The target is the C-type lysozyme inhibitor domain-containing protein from Asaia.

Target sequence: MIRKLTGAAIALTAMTAVASAHAETGDSLSIPLSSSTDIHRQTVSYNCKAKKGASSARLRAVLPEKIVKVSYINAGDISLAVLPVDGKTQIFTDVIAASGAKYAAAEYVWWSKGDDAMFSSEMDASAMLTCHEIKG

Starting nanobody (the binder): QVQLQESGGGLVQAGGSLRLSCAASGTTVNLGKAGWYRQAPGKERELVAGIKPSGSSWYADSVKSRFTISRDNAKNTVYLQMNSLKPEDTAVYYCAARSQSTPNGFYWGQGTQVTVSS

Co-folded model of the target and the binder:
């Protein structure tokens, strides 16, 4: 996996070979961080189910059909959840919540609490998915 | 498994002060974003104050200017200084924190009672 690093402090050459990745879909984002910022990543797989109703069924369709993989990233004060929405990578940034870890991107909310999460849309209060972590 | 332990609660007269502490068990856990919550009998748990790893902080309107959240990252500890306490501050106070190194991690303490008598 090629990861671009910004700033003069890093002389890491991009790997010339994209390894045996199947479909190369494009470049990466590079976000400059303060020097010496540690980056922590954790990928979690979820099974998501729609609540009853057409609104929740439509909401379910914006996520991958079976397993929803979410990459959680902490770097200093940055907390992100990265997951595909409508087949495209979306970056959800954390927001203030009464409990758990709540993240938002445009109208979508990903709200993780322990092994569970909820996915919802601010444009349709009746639409909600409940997601449960798949442990290996 | 990470466990958070609150201390510093107790009984205090109105107008008094208390300092709560929250420490993670085990020295291998680095706390990320953290906060203090409280729950009075018959009410829902509410956010009191939160703090980022950098020290950036925010407060509920009901405690602003009276309470100060702080952290000592070297000790993996979060504090709540509570001044000018009022009877309506009576509640069980809970520490909650995210893990910096395991980003999906979110943990609660067991709570410490704060009682403010008039």

Residues are numbered sequentially along each chain. Every structure, contact and effect on binding described here was computed by a structure prediction model and its scoring of the interface; nothing was measured.

The first round tested p.Phe106Ser in CDR3, the binder's longest contact loop. In the starting design, Phe106 lay against Ser99 and Gly100 in a loop of the target. The calculation favored neither version: predicted affinity was about the same, so the starting design remained the parent. Ser106 only grazed Gly100. The large aromatic ring was probably contributing little here, since losing most of its contact cost nothing noticeable.

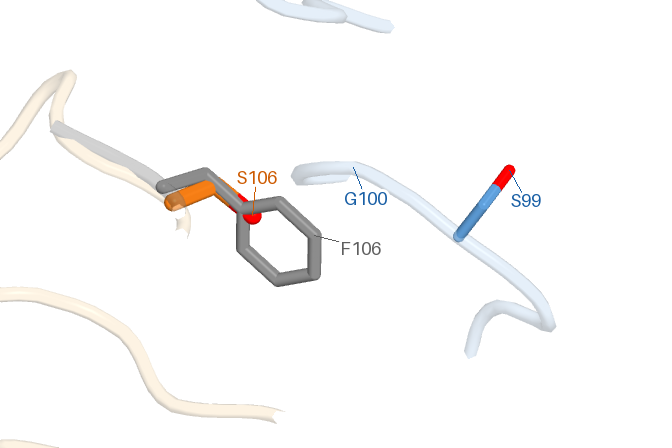
Close-up of p.Phe106Ser with target residues Ser99 and Gly100; the old side chain is gray, the new one orange and the target's residues blue. Throughout, dashed lines are the polar contacts of just the one model drawn; the discussion ignores those that don't recur across predictions.

The next round turned to CDR2 with p.Pro53Lys. Pro53 rested on Asp77, an acidic residue in a target loop. The change was computed to be unfavorable, and the parent stayed as it was. Lys53 made a hydrogen bond to Asp77 through its backbone, but no salt bridge appeared between its charged side chain and that acid. Elsewhere, Ser101 lost its contact with His40, and Asn104 lost a backbone hydrogen bond to Gln42. A positive charge near an acid is evidently no guarantee of a useful charge pair.

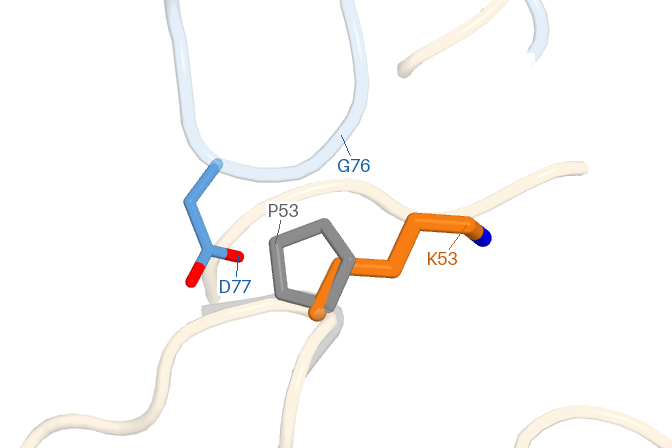
Close-up of p.Pro53Lys with target residues Gly76 and Asp77.

One position earlier in CDR2, p.Lys52Leu replaced a charged side chain with a nonpolar one. Lys52 also lay against Asp77, without a salt bridge. This change was favored by the calculation, and the design carrying Leu52 became the new parent. Leu52 kept the contact with Asp77, while Pro103 gained a backbone hydrogen bond to Asn74. The same two contacts of Ser101 and Asn104 were lost as in the previous round, so contacts alone do not explain the gain. One plausible reason is that leucine can sit at the interface without the cost of stripping water from a charge.

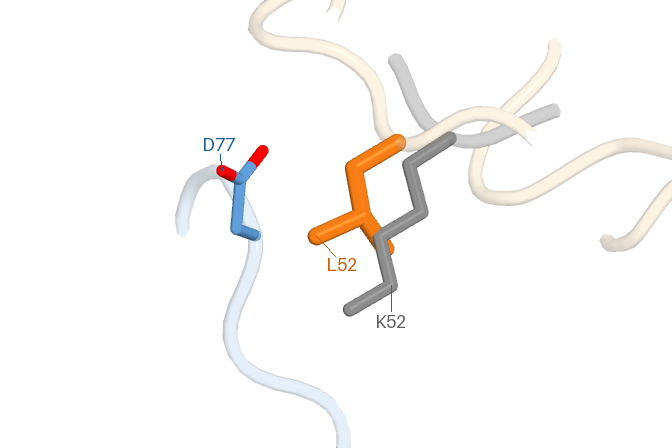
Close-up of p.Lys52Leu with target residue Asp77.

The following round cut back a long CDR3 side chain with p.Arg98Ala. In the parent, Arg98 formed a salt bridge with Asp94, hydrogen-bonded to Ser79 and Tyr103, and lay against Ala101. Predicted affinity was far lower with alanine, and the parent was kept. Ala98 held no lasting contact with the target, and nearby Ser99 and Gln100 lost their backbone hydrogen bonds to Asn74. The likely reason is simple: alanine has neither the charge to pair with Asp94 nor the length and polarity to replace the other contacts.

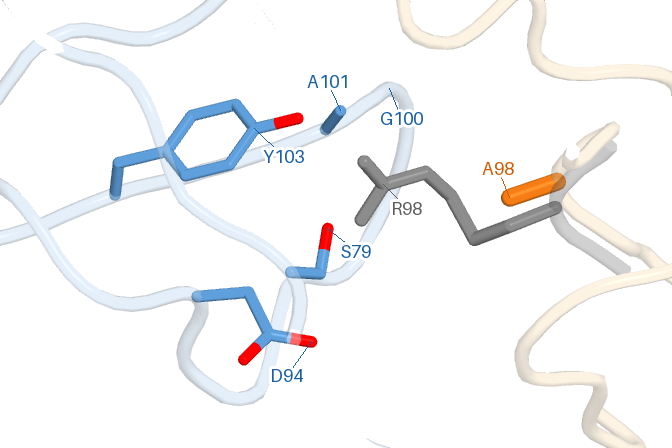
Close-up of p.Arg98Ala with target residues Ser79, Asp94, Gly100, Ala101 and Tyr103.

Two loops changed together in p.Pro53Leu/p.Gly105Tyr. Pro53 touched Gly76 and Asp77 from CDR2, while Gly105, in CDR3, had no stable contact. The pair was strongly disfavored by the calculation, leaving the parent in place. Leu53 still met Gly76 and formed a backbone hydrogen bond to Asp77. Tyr105 reached Gly114 and hydrogen-bonded to Asp115, but Arg98 lost its hydrogen bond to Tyr103 and Gln100 lost one to the backbone of Gly76. New contacts did not rescue the design, and this round cannot say which change did the harm.

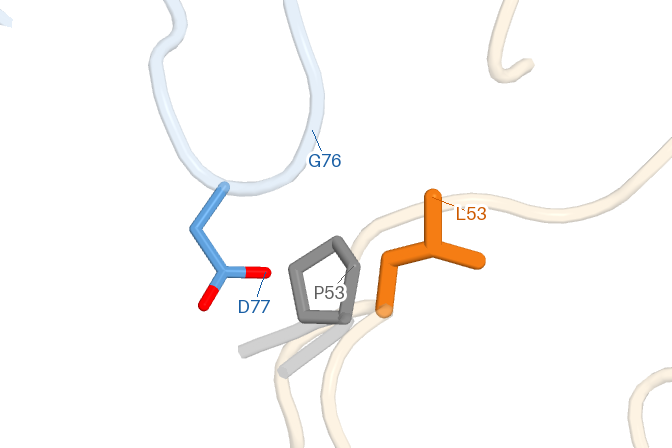
Close-up of p.Pro53Leu with target residues Gly76 and Asp77.

Tyr105 appeared again in p.Lys33Arg/p.Gly105Tyr, this time with a change in CDR1. Lys33 made a salt bridge with the target's Asp94; Gly105 was again without a steady partner. The combination was computed to be unfavorable, so neither change was carried forward. Arg33 preserved the salt bridge and added a hydrogen bond to the backbone of Val95, and Tyr105 made the same contacts as before. Against these gains, Ser99 lost its backbone hydrogen bond to Asn74, and Pro103 lost contacts with His40 and Asn74. The pair's separate effects remain unknown, and the contact changes point both ways.

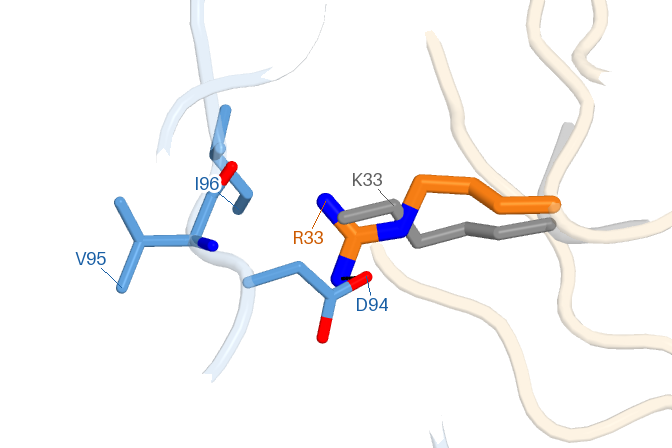
Close-up of p.Lys33Arg with target residues Asp94, Val95 and Ile96.

Position 106 returned with p.Phe106Gln. The parent's Phe106 was still lying against Ser99 and Gly100. Predicted affinity was higher with glutamine, and this design became the new parent, now carrying Leu52 and Gln106. Gln106 stayed against Gly100, and its side chain hydrogen-bonded to both the backbone and the side chain of Ser112. A polar amide probably suits this polar stretch of the target better than a phenyl ring, which cannot form such bonds. That reading also agrees with the earlier serine result, in which the ring proved dispensable.

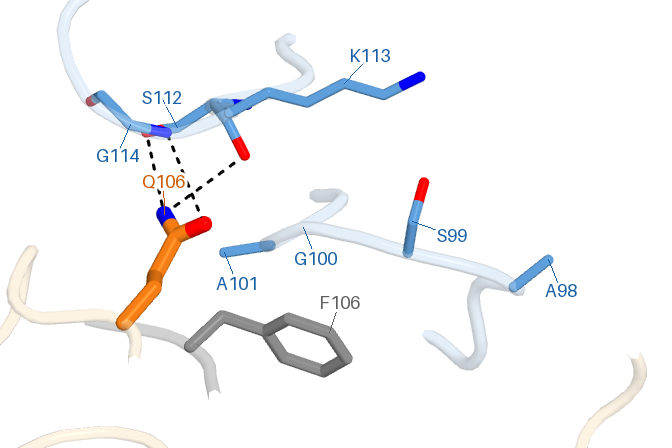
Close-up of p.Phe106Gln with target residues Ala98, Ser99, Gly100, Ala101, Ser112, Lys113 and Gly114.

Two CDR3 positions then became aromatic in p.Ser101Tyr/p.Asn104Tyr. Ser101 touched His40. Asn104 was busier: its side chain hydrogen-bonded to Tyr46 and Ser112 and lay against Tyr72, while its backbone bonded to Gln42. The double change was computed to be highly unfavorable, and the parent stood. Tyr101 kept the contact with His40, and Tyr104 rested on Val44 and Tyr72, but the hydrogen bonds of Asn104 were gone. Their loss may have mattered, although the pair alone does not show which tyrosine was responsible.

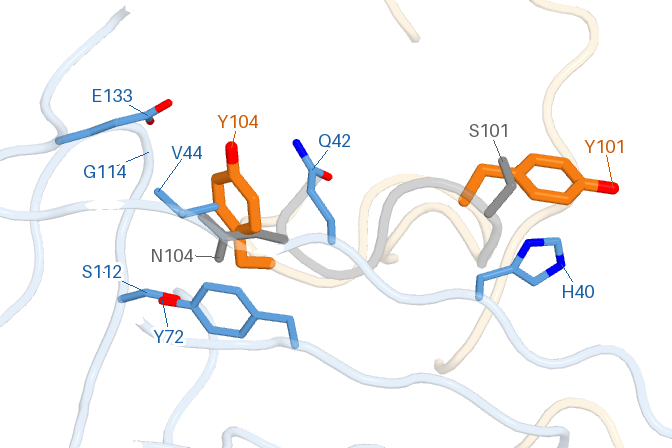
Close-up of p.Ser101Tyr/p.Asn104Tyr with target residues including His40, Gln42, Val44, Tyr72 and Ser112.

Back in CDR2, p.Leu52Pro acted on the leucine acquired earlier, which lay against Asp77. It was disfavored by the calculation, and Leu52 was retained. Pro52 still touched Asp77, and Lys33 gained a hydrogen bond to that residue's backbone. However, Arg98 lost its salt bridge with Asp94, and Tyr37 lost a hydrogen bond to the backbone of Ala97. Proline is nonpolar too, so lacking a charge is not sufficient at this position; its rigid ring may have suited the loop less well than leucine's flexible chain.

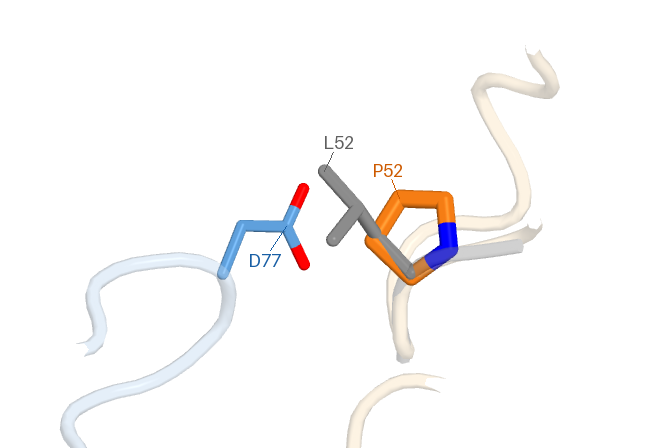
Close-up of p.Leu52Pro with target residue Asp77.

The next pair was p.Gly32Phe/p.Trp58Tyr. Gly32, in CDR1, had no stable target contact, and Trp58, in CDR2, only brushed Ile96. Predicted affinity was far lower for the pair, so the parent was unchanged. Phe32 did reach Asn74, Asp77 and Ser79, and Tyr58 lay against Ile96. At the same time, Ser99 and Gln100 both lost backbone hydrogen bonds to Asn74. More side-chain contact did not bring a better prediction, and the two changes cannot be separated here.

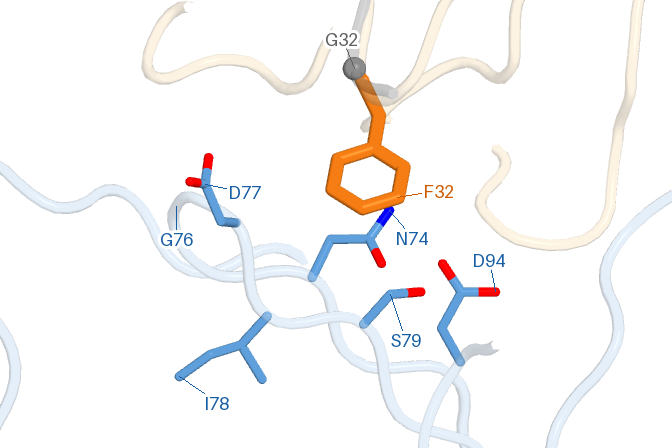
Close-up of p.Gly32Phe with target residues Asn74, Gly76, Asp77, Ile78, Ser79 and Asp94.

A single change, p.Asn104Tyr, then revisited the residue whose side chain bonded to Tyr46 and Ser112. On its own it was strongly disfavored by the calculation, and Asn104 was kept. Tyr104 touched Gln42, Val44 and Tyr72 and made a backbone hydrogen bond to Ser112, but both side-chain hydrogen bonds of Asn104 disappeared. The small polar amide seems to fit this site better than a bulky ring. Because the parent was the same as in the earlier double change, this substitution was enough by itself to produce a large predicted loss; the effect of Tyr101 remains open.

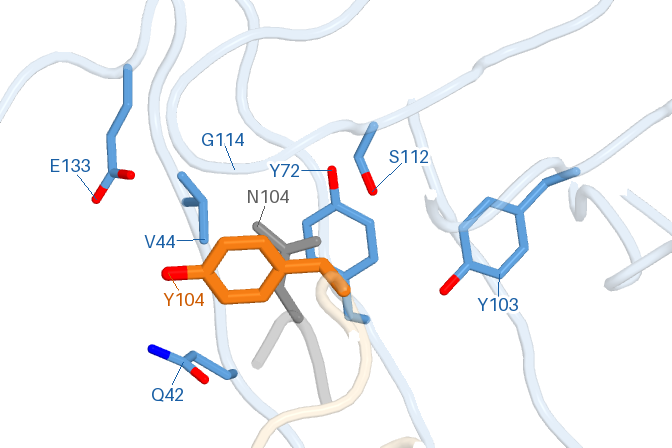
Close-up of p.Asn104Tyr with target residues including Gln42, Val44, Tyr72, Tyr103 and Ser112.

Another single change, p.Pro53Leu, tested the CDR2 proline resting on Asp77. It was computed to be far less favorable, and the parent held. Leu53 moved its contact to Gly76 and formed a backbone hydrogen bond to Asp77, while Gln100 lost contacts with Asn74 and Gly76. Lysine had also gained that backbone bond and fared worse, so the bond does not compensate for losing proline. Proline's compact, rigid shape may be what suits this spot.

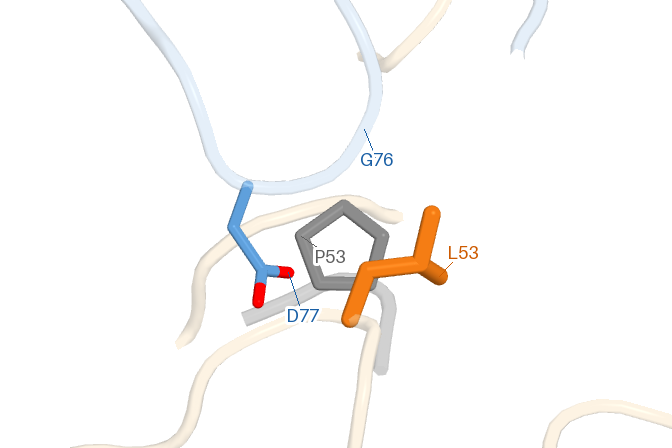
Close-up of p.Pro53Leu with target residues Gly76 and Asp77.

In p.Trp58Ala/p.Ser99Phe, a large ring was removed from CDR2 and another introduced in CDR3. Trp58 grazed Ile96, and Ser99 made a backbone hydrogen bond to Asn74. The calculation strongly disfavored the pair, and both original residues stayed. Ala58 had no stable contact. Phe99 preserved the backbone bond, but its ring added no listed contact. Tyr37 also lost its contacts with Ala97 and Ala98, and Arg98 moved off Ala101. Those shifts accompany the loss without showing which change caused it.

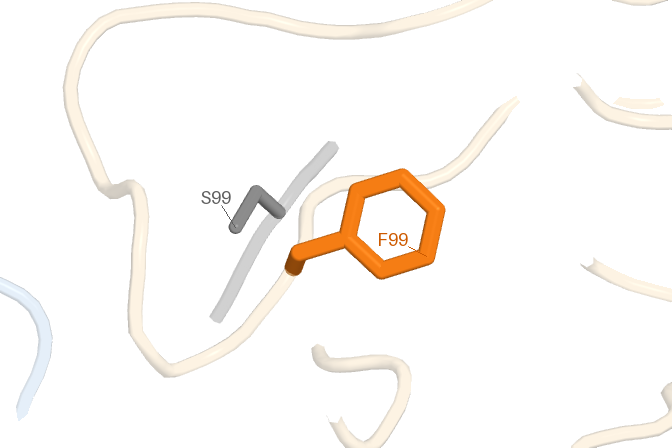
Close-up of p.Ser99Phe, with no target residue close enough to be drawn.

Phe32 and Tyr105, each seen before with other partners, came together in p.Gly32Phe/p.Gly105Tyr. Gly32 had no lasting contact, and Gly105 merely skimmed Gln42. Together they were favored by the calculation, and both entered the new parent alongside Leu52 and Gln106. Phe32 lay against Asp77, Ser79 and Asp94, while Tyr105 met Gly114. Gln100 gained contacts with His40 and Asn74, though some backbone hydrogen bonds to Asn74 were lost. Two aromatic rings probably filled space that the glycines left empty, but their individual shares are unknown.

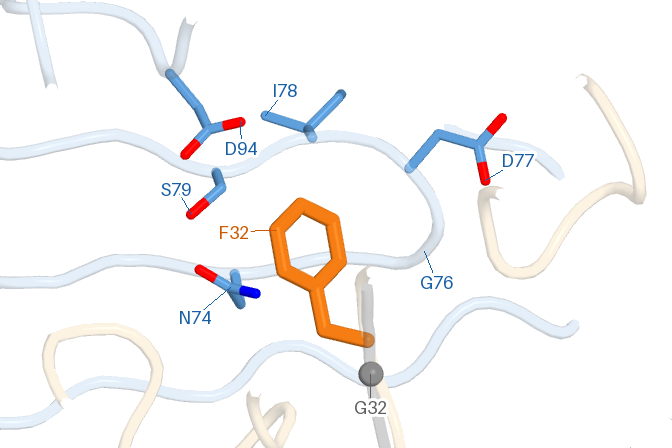
Close-up of p.Gly32Phe with target residues Asn74, Gly76, Asp77, Ile78, Ser79 and Asp94.

The CDR3 proline was next, in p.Pro103His. Pro103 lay against Tyr72 and Asn74 on the target's strands. Predicted affinity was far lower with histidine, and the parent was retained. His103 hydrogen-bonded to Gln42 and touched Gln42 and Tyr72, but the contact with Asn74 was lost, and Phe32 shifted away from Asp94. The added polar contact did not make up for losing proline, whose compact nonpolar ring may suit this surface better.

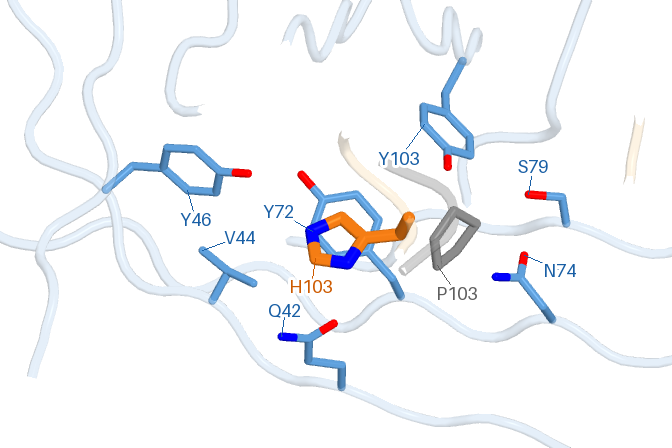
Close-up of p.Pro103His with target residues including Gln42, Tyr72, Asn74, Ser79 and Tyr103.

The last round combined p.Phe32Leu/p.Ser101Leu. Phe32 rested on Asp77, Ser79 and Asp94; Ser101 just touched His40 and Gln42. The pair was computed to be far less favorable, so neither leucine was accepted. Leu32 kept no stable target contact, while Leu101 lay against His40. Leucine is smaller than phenylalanine and lacks its flat ring, which may explain the lost CDR1 contact, but Leu101 could also have contributed to the result.

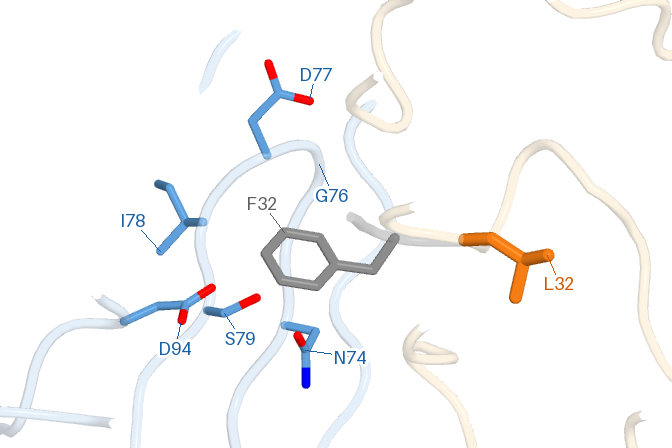
Close-up of p.Phe32Leu with target residues Asn74, Gly76, Asp77, Ile78, Ser79 and Asp94.

The best design overall was therefore the last parent, carrying p.Gly32Phe/p.Lys52Leu/p.Gly105Tyr/p.Phe106Gln. Its predicted affinity was far higher than that of the starting design, and its modelled interface was confident.

Final nanobody: QVQLQESGGGLVQAGGSLRLSCAASGTTVNLFKAGWYRQAPGKERELVAGILPSGSSWYADSVKSRFTISRDNAKNTVYLQMNSLKPEDTAVYYCAARSQSTPNYQYWGQGTQVTVSS

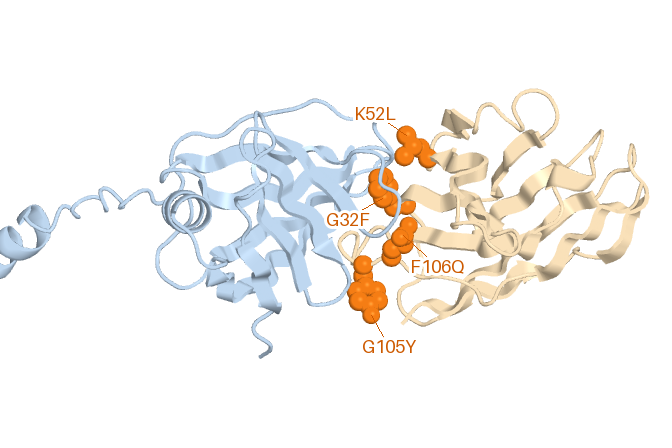
The whole final complex, with the target pale blue, the binder pale orange and the side chains that differ from the start shown as orange spheres.

For this target, the predictions favor a binder anchored by positive charge at Asp94. Arg98 is the clearest anchor, because removing its side chain was costly; Lys33 also pairs with Asp94, and arginine there was tested only alongside Tyr105. Around Asp77, they favor leucine at 52 and proline at 53, and advise against lysine at either position, proline at 52 or leucine at 53. In CDR3, they favor compact proline at 103 and asparagine at 104, where tyrosine was harmful even alone. At 106, a polar glutamine able to hydrogen-bond was preferred to phenylalanine, while serine merely matched it. Aromatic residues at 32 and 105 look useful together, but neither was tested alone, and each also appeared in pairs that fared worse. Positions 58, 99 and 101 were changed only in combinations, so keeping Trp58, Ser99 and Ser101 is the cautious choice rather than a proven need. Above all, a new contact should not be counted as a gain if it disturbs the Arg98 anchor or the close fit of the CDR3 loop.